Biochemist: The target is a response regulatory domain-containing protein.

Target sequence: MRNGPALILVVEDNEANQLLASSVLEREGFRVELAGNAQEALEKLSITAPDLILMDVQMPGLDGLTLTRRLKADQKTAAIPIVALTALAMLGDRERTLDAGCAGYIPKPINTRTFATEVRQFLSRV

Starting binder sequence: SEAERRSRKRMDRVDRILFMIPLEEDLLAQILRELAQAIRAGDPPARVEKLQRETRQSIALIIKFHKWVVQQLEEEVRFRAEHGL

Folding the sequences together gives this model.
Amino acid sequence: MRNGPALILVVEDNEANQLLASSVLEREGFRVELAGNAQEALEKLSITAPDLILMDVQMPGLDGLTLTRRLKADQKTAAIPIVALTALAMLGDRERTLDAGCAGYIPKPINTRTFATEVRQFLSRV
Amino acid sequence: SEAERRSRKRMDRVDRILFMIPLEEDLLAQILRELAQAIRAGDPPARVEKLQRETRQSIALIIKFHKWVVQQLEEEVRFRAEHGL
Repeated sequence: MRNGPALILVVEDNEANQLLASSVLEREGFRVELAGNAQEALEKLSITAPDLILMDVQMPGLDGLTLTRRLKADQKTAAIPIVALTALAMLGDRERTLDAGCAGYIPKPINTRTFATEVRQFLSRV
Repeated sequence: SEAERRSRKRMDRVDRILFMIPLEEDLLAQILRELAQAIRAGDPPARVEKLQRETRQSIALIIKFHKWVVQQLEEEVRFRAEHGL
């Protein structure tokens, strides 16, 4: 078990969604780092290893599932659980997230009562 | 123009938070109904305390959203004055 609060990397290009996720997680004791695109995410991952990645799979200009596949193929990052943030799932969306290597998904809009608990549950699975 | 594009992007982000505020207000109303019912039913103090904490957290988030929107709009007014928009 690592010392100190868990570090969550949120990959999300919309600053409003970033504000929502970081506000909810930080009030519950998580440390949060934000990346607005794949390059920022890769840069932050080169410096530190978060305990979990929240990946918005609906970012314009970036397929978050493509980034997920890349991170799962790289031994340096493959062990980090990746949880997809996605709109209410159509049937194929769940299969696509699991096929990309995500540990699971959390539907958007996030439920501010349960979001931190859902994230903590994914942390306990690793 | 680049200035017009940046202004539109800021205003789109503001609109998203303005959309989220009513959703959090609905959640707060739900939490308050649960709190009122827990009090009426004499639920355990731990349950009541949890609902009170959730109430305060929801109110704090709503306030944070409003402050953020106000800050963005103030910055937008200055931005437009600076760029002749």

Structural biologist: Every structure and outcome here is computed, and none is measured.

Biochemist: Binder Ile31, in helix 1, rests against target Arg113. Does Ile31 to Gln favour binding or disfavour it?

Structural biologist: It disfavours it, in the prediction. Gln31 has no lasting target contact, and binder Glu34 and Glu54 both lose their salt bridges to Arg113, although some contacts form elsewhere. The nonpolar isoleucine may hold the arginine where those acids can reach it.

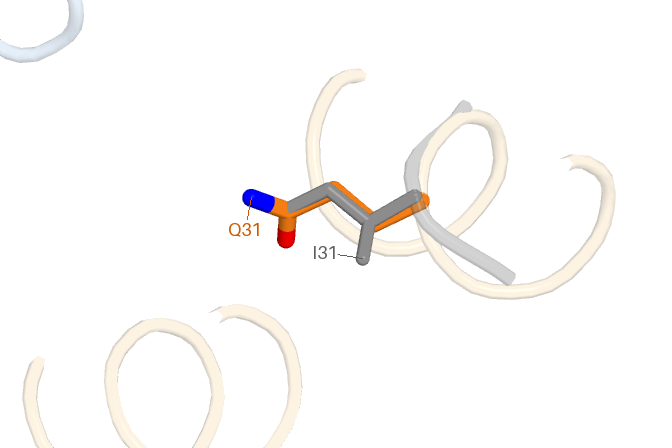
Ile31 to Gln, with the old binder laid onto the new pose, the old side chain gray and the new one orange; target residues, blue in close-ups, are too distant to appear. Dashes in these pictures mark polar contacts in a single prediction; the discussion ignores those that don't recur across predictions.

Biochemist: Binder Glu54, in helix 2, makes one of those salt bridges. Comment on whether Glu54 to Tyr favours or disfavours binding.

Structural biologist: It strongly disfavours predicted binding. The variant cannot be placed reliably on the target, so its contacts are unknown. A bulky neutral ring is probably a poor substitute for the charge facing target Arg113.

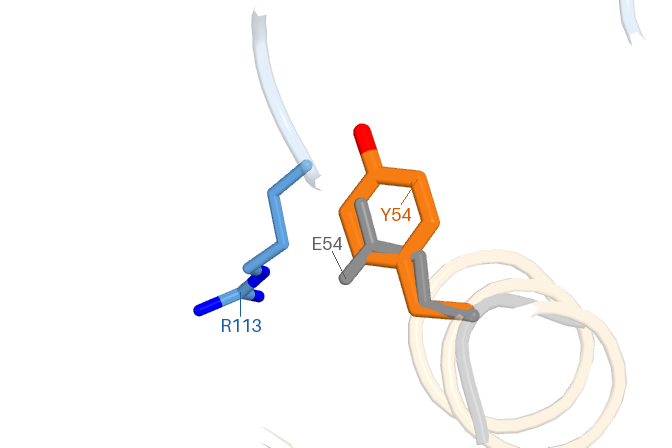
Glu54 to Tyr beside target Arg113, with the variant laid onto the earlier pose.

Biochemist: Binder Ile17 touches target Ala16, while binder Arg53 has no regular partner. How do Ile17 to Trp and Arg53 to Asn together affect recognition?

Structural biologist: Predicted recognition suffers badly, and no dependable arrangement emerges. Tryptophan may be too large for the space against the target helix, but the two mutations cannot be judged separately.

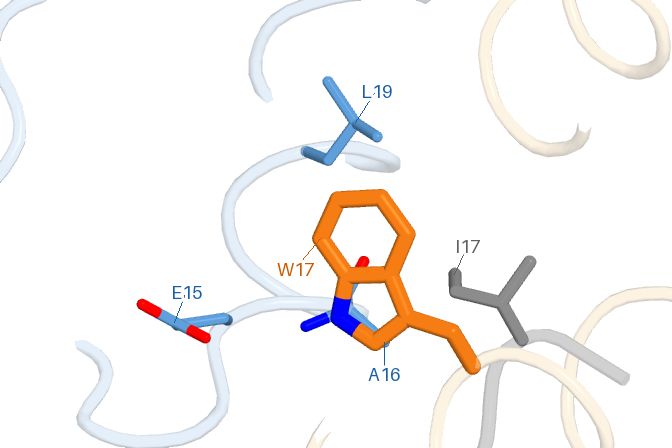
Ile17 to Trp near target Glu15, Ala16 and Leu19.

Biochemist: Binder Arg13, in helix 1, lies against target Glu15 and forms a salt bridge with it. Does Arg13 to Ala reduce the binder's hold?

Structural biologist: No, the modelled hold becomes far firmer, and this variant is now the current lead. Ala13 only grazes target Glu15 and Ala16, so the contacts do not explain the gain. Perhaps accommodating a long, flexible arginine costs more than its salt bridge repays.

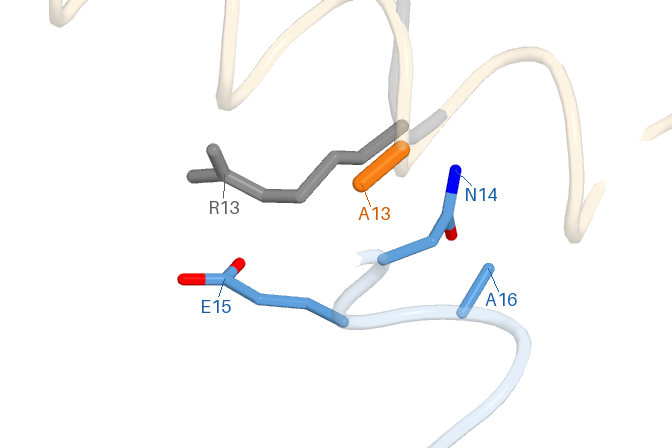
Arg13 to Ala near target Asn14, Glu15 and Ala16.

Biochemist: In the current lead, binder Glu54 still pairs with target Arg113. Predict the consequence of Glu54 to Asn for engagement.

Structural biologist: Probably much weaker engagement, with no trustworthy placement of the binder. Since a small polar residue fares poorly just as tyrosine does, the missing negative charge is a likelier cause than bulk.

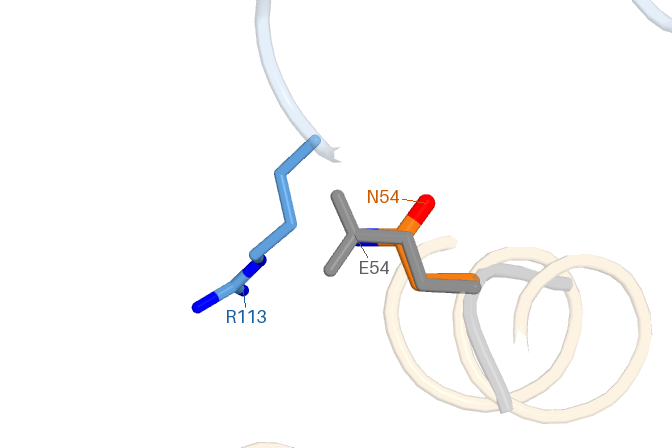
Glu54 to Asn beside target Arg113, with the variant laid onto the earlier pose.

Biochemist: Binder Glu34 bridges to target Arg113, which binder Leu51 only brushes. Does Glu34 to Asp with Leu51 to Arg favour binding or disfavour it?

Structural biologist: It heavily disfavours computed binding. Neither new residue keeps contact with the target, and Arg113 also loses binder Ile31 and Glu54. New contacts elsewhere, including a salt bridge from binder Lys9 to target Asp13, do not compensate. Aspartate may be too short, Arg51 may repel the target arginine, or both.

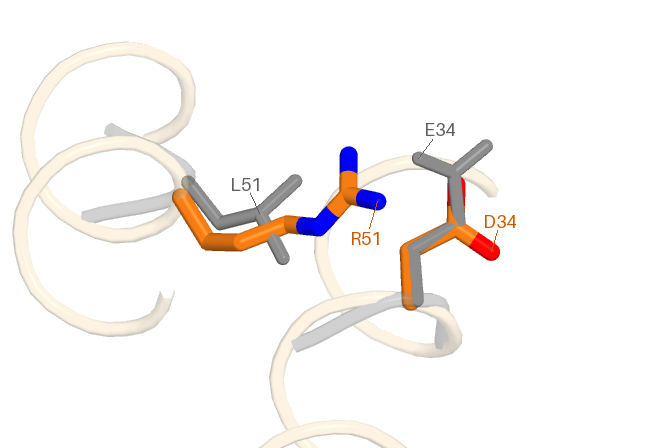
Glu34 to Asp and Leu51 to Arg, with the old binder laid onto the new pose and no target residue near enough to draw.

Biochemist: Binder Arg16 lies against target Asn14 and Ala16, and binder Phe65 against target Leu19. Comment on whether Arg16 to Thr with Phe65 to Leu favours or disfavours binding.

Structural biologist: The pair favours predicted binding and joins the current lead. Thr16 keeps the contact with target Ala16, and Leu65 meets target Leu20. Binder Ile17 and Met20 gain target Leu20 and Pro109 respectively, while binder Leu27 leaves target Arg113. Smaller side chains may let the helices settle better on this nonpolar patch, though neither mutation can take the credit alone.

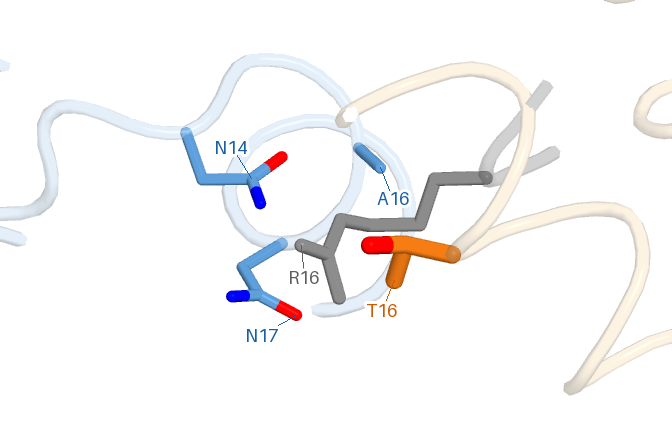
Arg16 to Thr near target Asn14, Ala16 and Asn17.

Biochemist: Binder Ala13 skims target Asn14 and Ala16, and binder Glu34 pairs with target Arg113. What do Ala13 to Ile and Glu34 to Ser do to recognition?

Structural biologist: Recognition suffers greatly in the prediction, leaving the binding arrangement uncertain. Serine cannot supply the salt bridge, which is a plausible cause, but crowding by the branched isoleucine could also contribute.

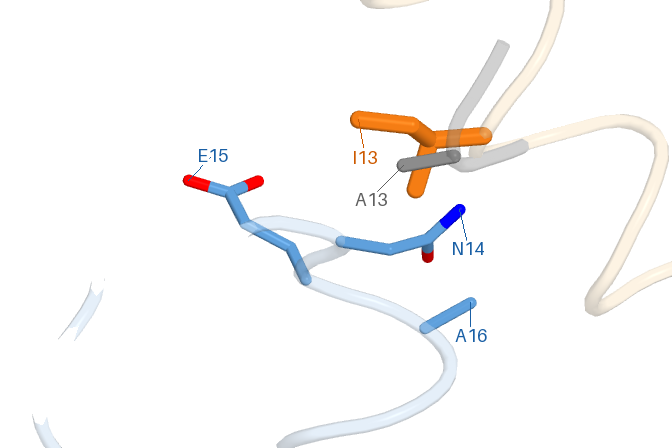
Ala13 to Ile near target Asn14, Glu15 and Ala16.

Biochemist: Binder Glu24, in helix 1, hydrogen-bonds to Thr112 in a target loop. Does Glu24 to Asp reduce the hold?

Structural biologist: No, the predicted hold is essentially unaffected, and the current lead keeps Glu24. Asp24 preserves the hydrogen bond and sits against Thr112, while binder Leu27 regains target Arg113. Either length of acid seems able to reach the threonine.

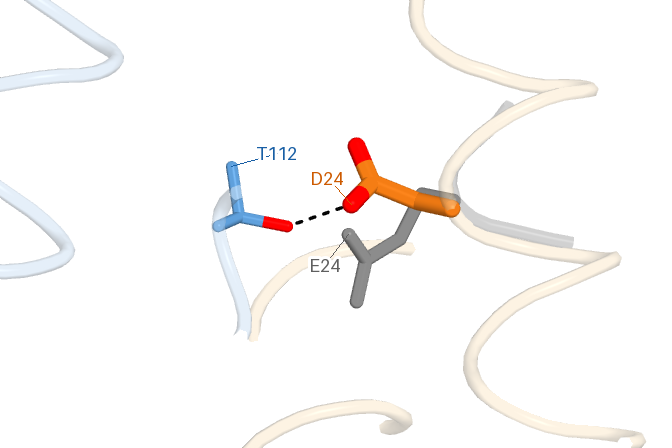
Glu24 to Asp beside target Thr112.

Biochemist: At that same hydrogen bond to target Thr112, predict the consequence of binder Glu24 to Leu.

Structural biologist: Probably weaker engagement. Leu24 touches Thr112, but its side chain cannot hydrogen-bond. Binder Leu27 regains target Arg113 here too, so the contrast with aspartate suggests that the polar interaction matters.

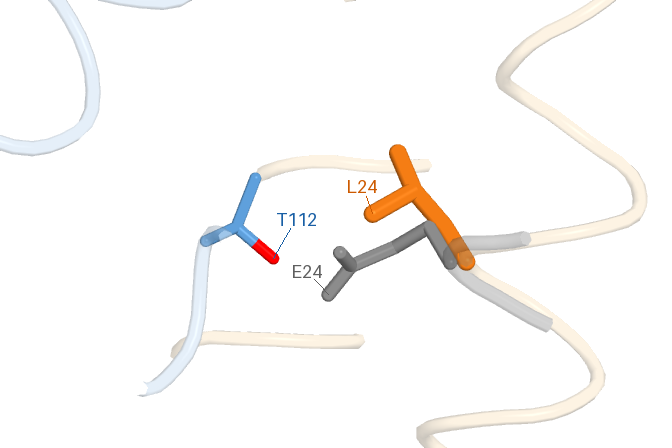
Glu24 to Leu beside target Thr112.

Biochemist: Binder Glu34 forms its salt bridge to target Arg113 from helix 1. Does Glu34 to Ile, on its own, favour binding or disfavour it?

Structural biologist: It sharply disfavours modelled binding, and no convincing complex results. This isolates position 34 and suggests that losing its salt bridge could also account for the paired variants carrying Asp34 or Ser34.

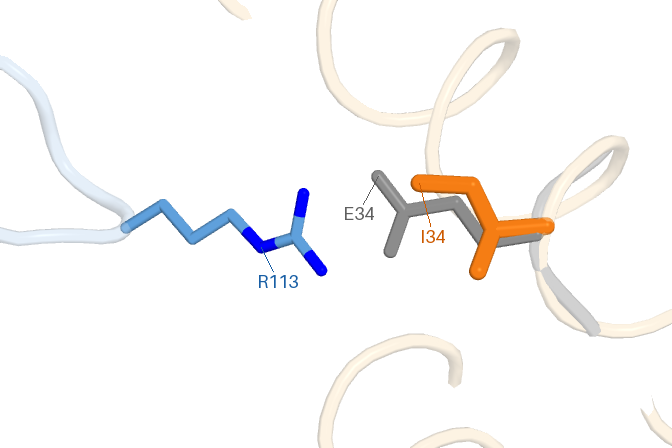
Glu34 to Ile beside target Arg113, with the variant laid onto the earlier pose.

Biochemist: Binder Ile17 contacts target Ala16 and Leu20, and binder Met20 contacts target Leu20 and Pro109. Comment on whether Ile17 to Ala with Met20 to Leu favours or disfavours binding.

Structural biologist: It favours binding in the prediction, and both mutations enter the current lead. Ala17 just brushes target Ala16, while binder Leu20 nestles against target Ala16 and Leu20. Binder Thr16 gains a hydrogen bond to target Asn14 and binder Leu23 reaches target Pro109, though binder Leu65 loses target Leu20. Together the changes may seat helix 1 more snugly.

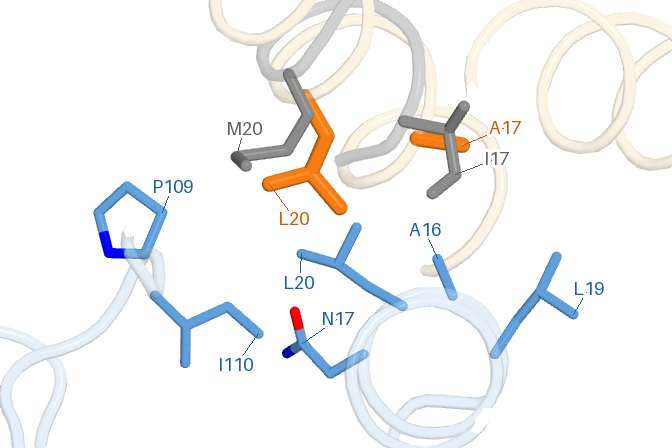
Met20 to Leu and Ile17 to Ala among target Ala16, Asn17, Leu19, Leu20, Pro109 and Ile110.

Biochemist: Binder Leu20 now touches target Ala16 and Leu20, while binder Pro22 has no persistent target contact. How do Leu20 to Asn and Pro22 to Gly affect recognition?

Structural biologist: Predicted recognition looks essentially the same, so neither is kept. Asn20 still touches target Leu20 and hydrogen-bonds to target Asn17, while Gly22 finds no partner. The new bond may offset the reduced nonpolar contact, though any backbone effect of glycine is mixed in.

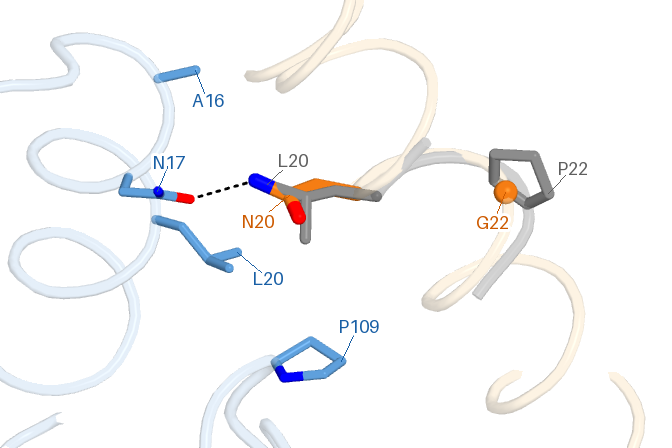
Binder Leu20 to Asn and Pro22 to Gly, with target Ala16, Asn17, Leu20 and Pro109.

Biochemist: Binder Trp68, in helix 2, covers target Glu15, Ala16 and Leu19. Does Trp68 to Phe reduce the hold?

Structural biologist: No, the computed hold is about the same, and Trp68 stays. Phe68 reaches the same residues, although binder Gln57 loses its hydrogen bond to target Glu28. A smaller aromatic ring appears sufficient for this surface.

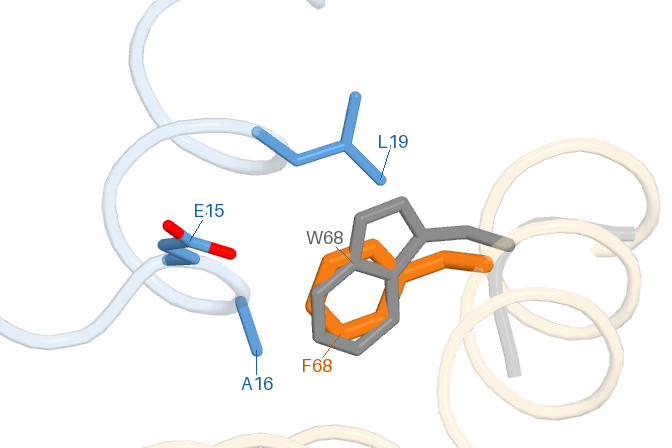
Trp68 to Phe against target Glu15, Ala16 and Leu19.

Biochemist: Binder Asp12 lightly touches target Asn14, and binder Glu54 bridges to target Arg113. Predict the consequence of Asp12 to Glu with Glu54 to Asp.

Structural biologist: Probably no change in engagement, and the current lead stands. Glu12 remains at the fringe of target Asn14, and Asp54 keeps the salt bridge. Set beside the similarly sized asparagine, this suggests that charge matters more than length at position 54.

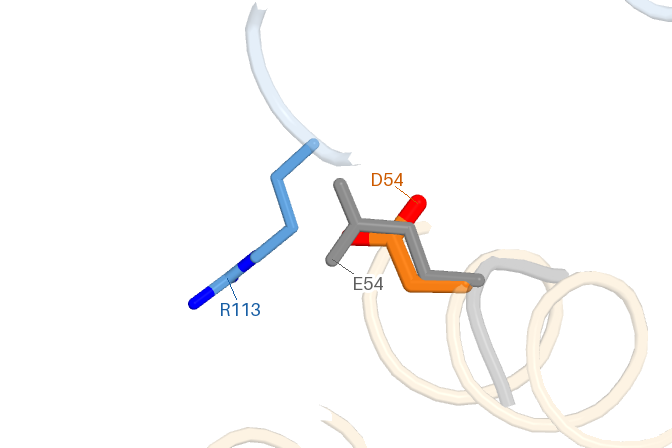
Glu54 to Asp beside target Arg113.

Biochemist: Binder Leu51 grazes target Arg113, while binder Gln57 lies along target Arg27 and hydrogen-bonds to target Glu28. Does Leu51 to Tyr with Gln57 to Tyr favour binding or disfavour it?

Structural biologist: Neither, the prediction suggests, and the pair is not carried forward. Tyr51 hardly meets Arg113, and Tyr57 keeps the Arg27 contact without the hydrogen bond. Binder Lys50 also comes near the like-charged target Arg113. Both positions seem tolerant, unless opposing effects cancel.

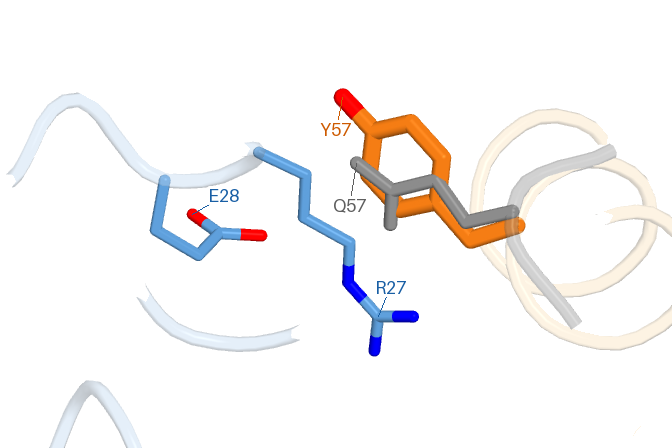
Gln57 to Tyr near target Arg27 and Glu28.

Biochemist: Binder Ala29, in helix 1, makes no sustained contact with the target. Comment on whether Ala29 to Val favours or disfavours binding.

Structural biologist: It is predicted to do neither, and Ala29 stays. Val29 likewise has no target partner, so its extra bulk probably falls outside the interface.

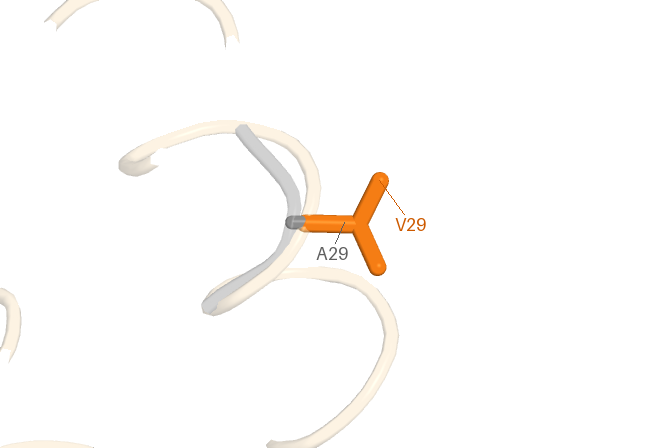
Ala29 to Val, with no target residue close enough to draw.

Biochemist: Which design ranks best overall?

Structural biologist: The one carrying Arg13 to Ala, Arg16 to Thr, Ile17 to Ala, Met20 to Leu and Phe65 to Leu. Its predicted binding is far better than that of the starting design, and its interface is modelled with confidence.

Its sequence: SEAERRSRKRMDAVDTALFLIPLEEDLLAQILRELAQAIRAGDPPARVEKLQRETRQSIALIIKLHKWVVQQLEEEVRFRAEHGL

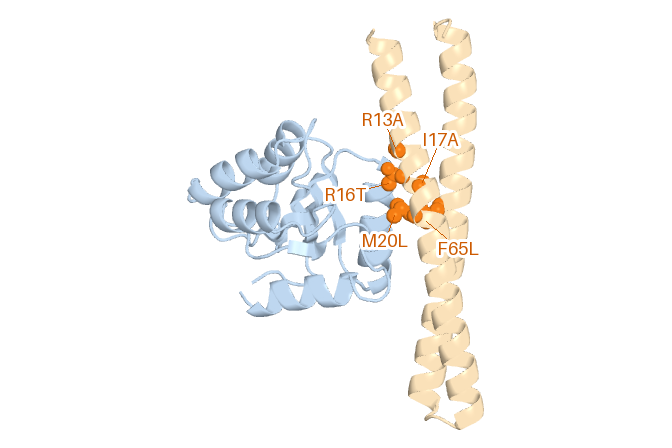
The whole final complex, with the target pale blue, the binder pale orange and side chains that differ from the start as orange spheres.

Biochemist: What does this target want from a binder?

Structural biologist: Above all, the predictions favour surrounding target Arg113 with acids at binder positions 34 and 54 and nonpolar support from Ile31, with Leu27 alongside. Glutamate is the supported choice at 34, while either acid serves at 54. Position 24 does best with a hydrogen-bonding side chain, Glu or Asp, for target Thr112.

Around target Asn14, Ala16 and Leu20, they favour compact residues on helix 1: Ala13 and, with evidence only from paired mutations, Thr16, Ala17 and binder Leu20. On helix 2, an aromatic ring at 68 covers target Glu15, Ala16 and Leu19. Binder Leu23 and Leu61 add nonpolar contacts and binder Lys64 hydrogen-bonds to target Ser23, though no variant tests these three.

The predictions argue against removing either acid beside target Arg113, placing glutamine at 31 or trading the hydrogen bond at 24 for a nonpolar contact. They also disfavour arginine at 13 despite its salt bridge and, less certainly, a large ring at 17 or a positive charge at 51.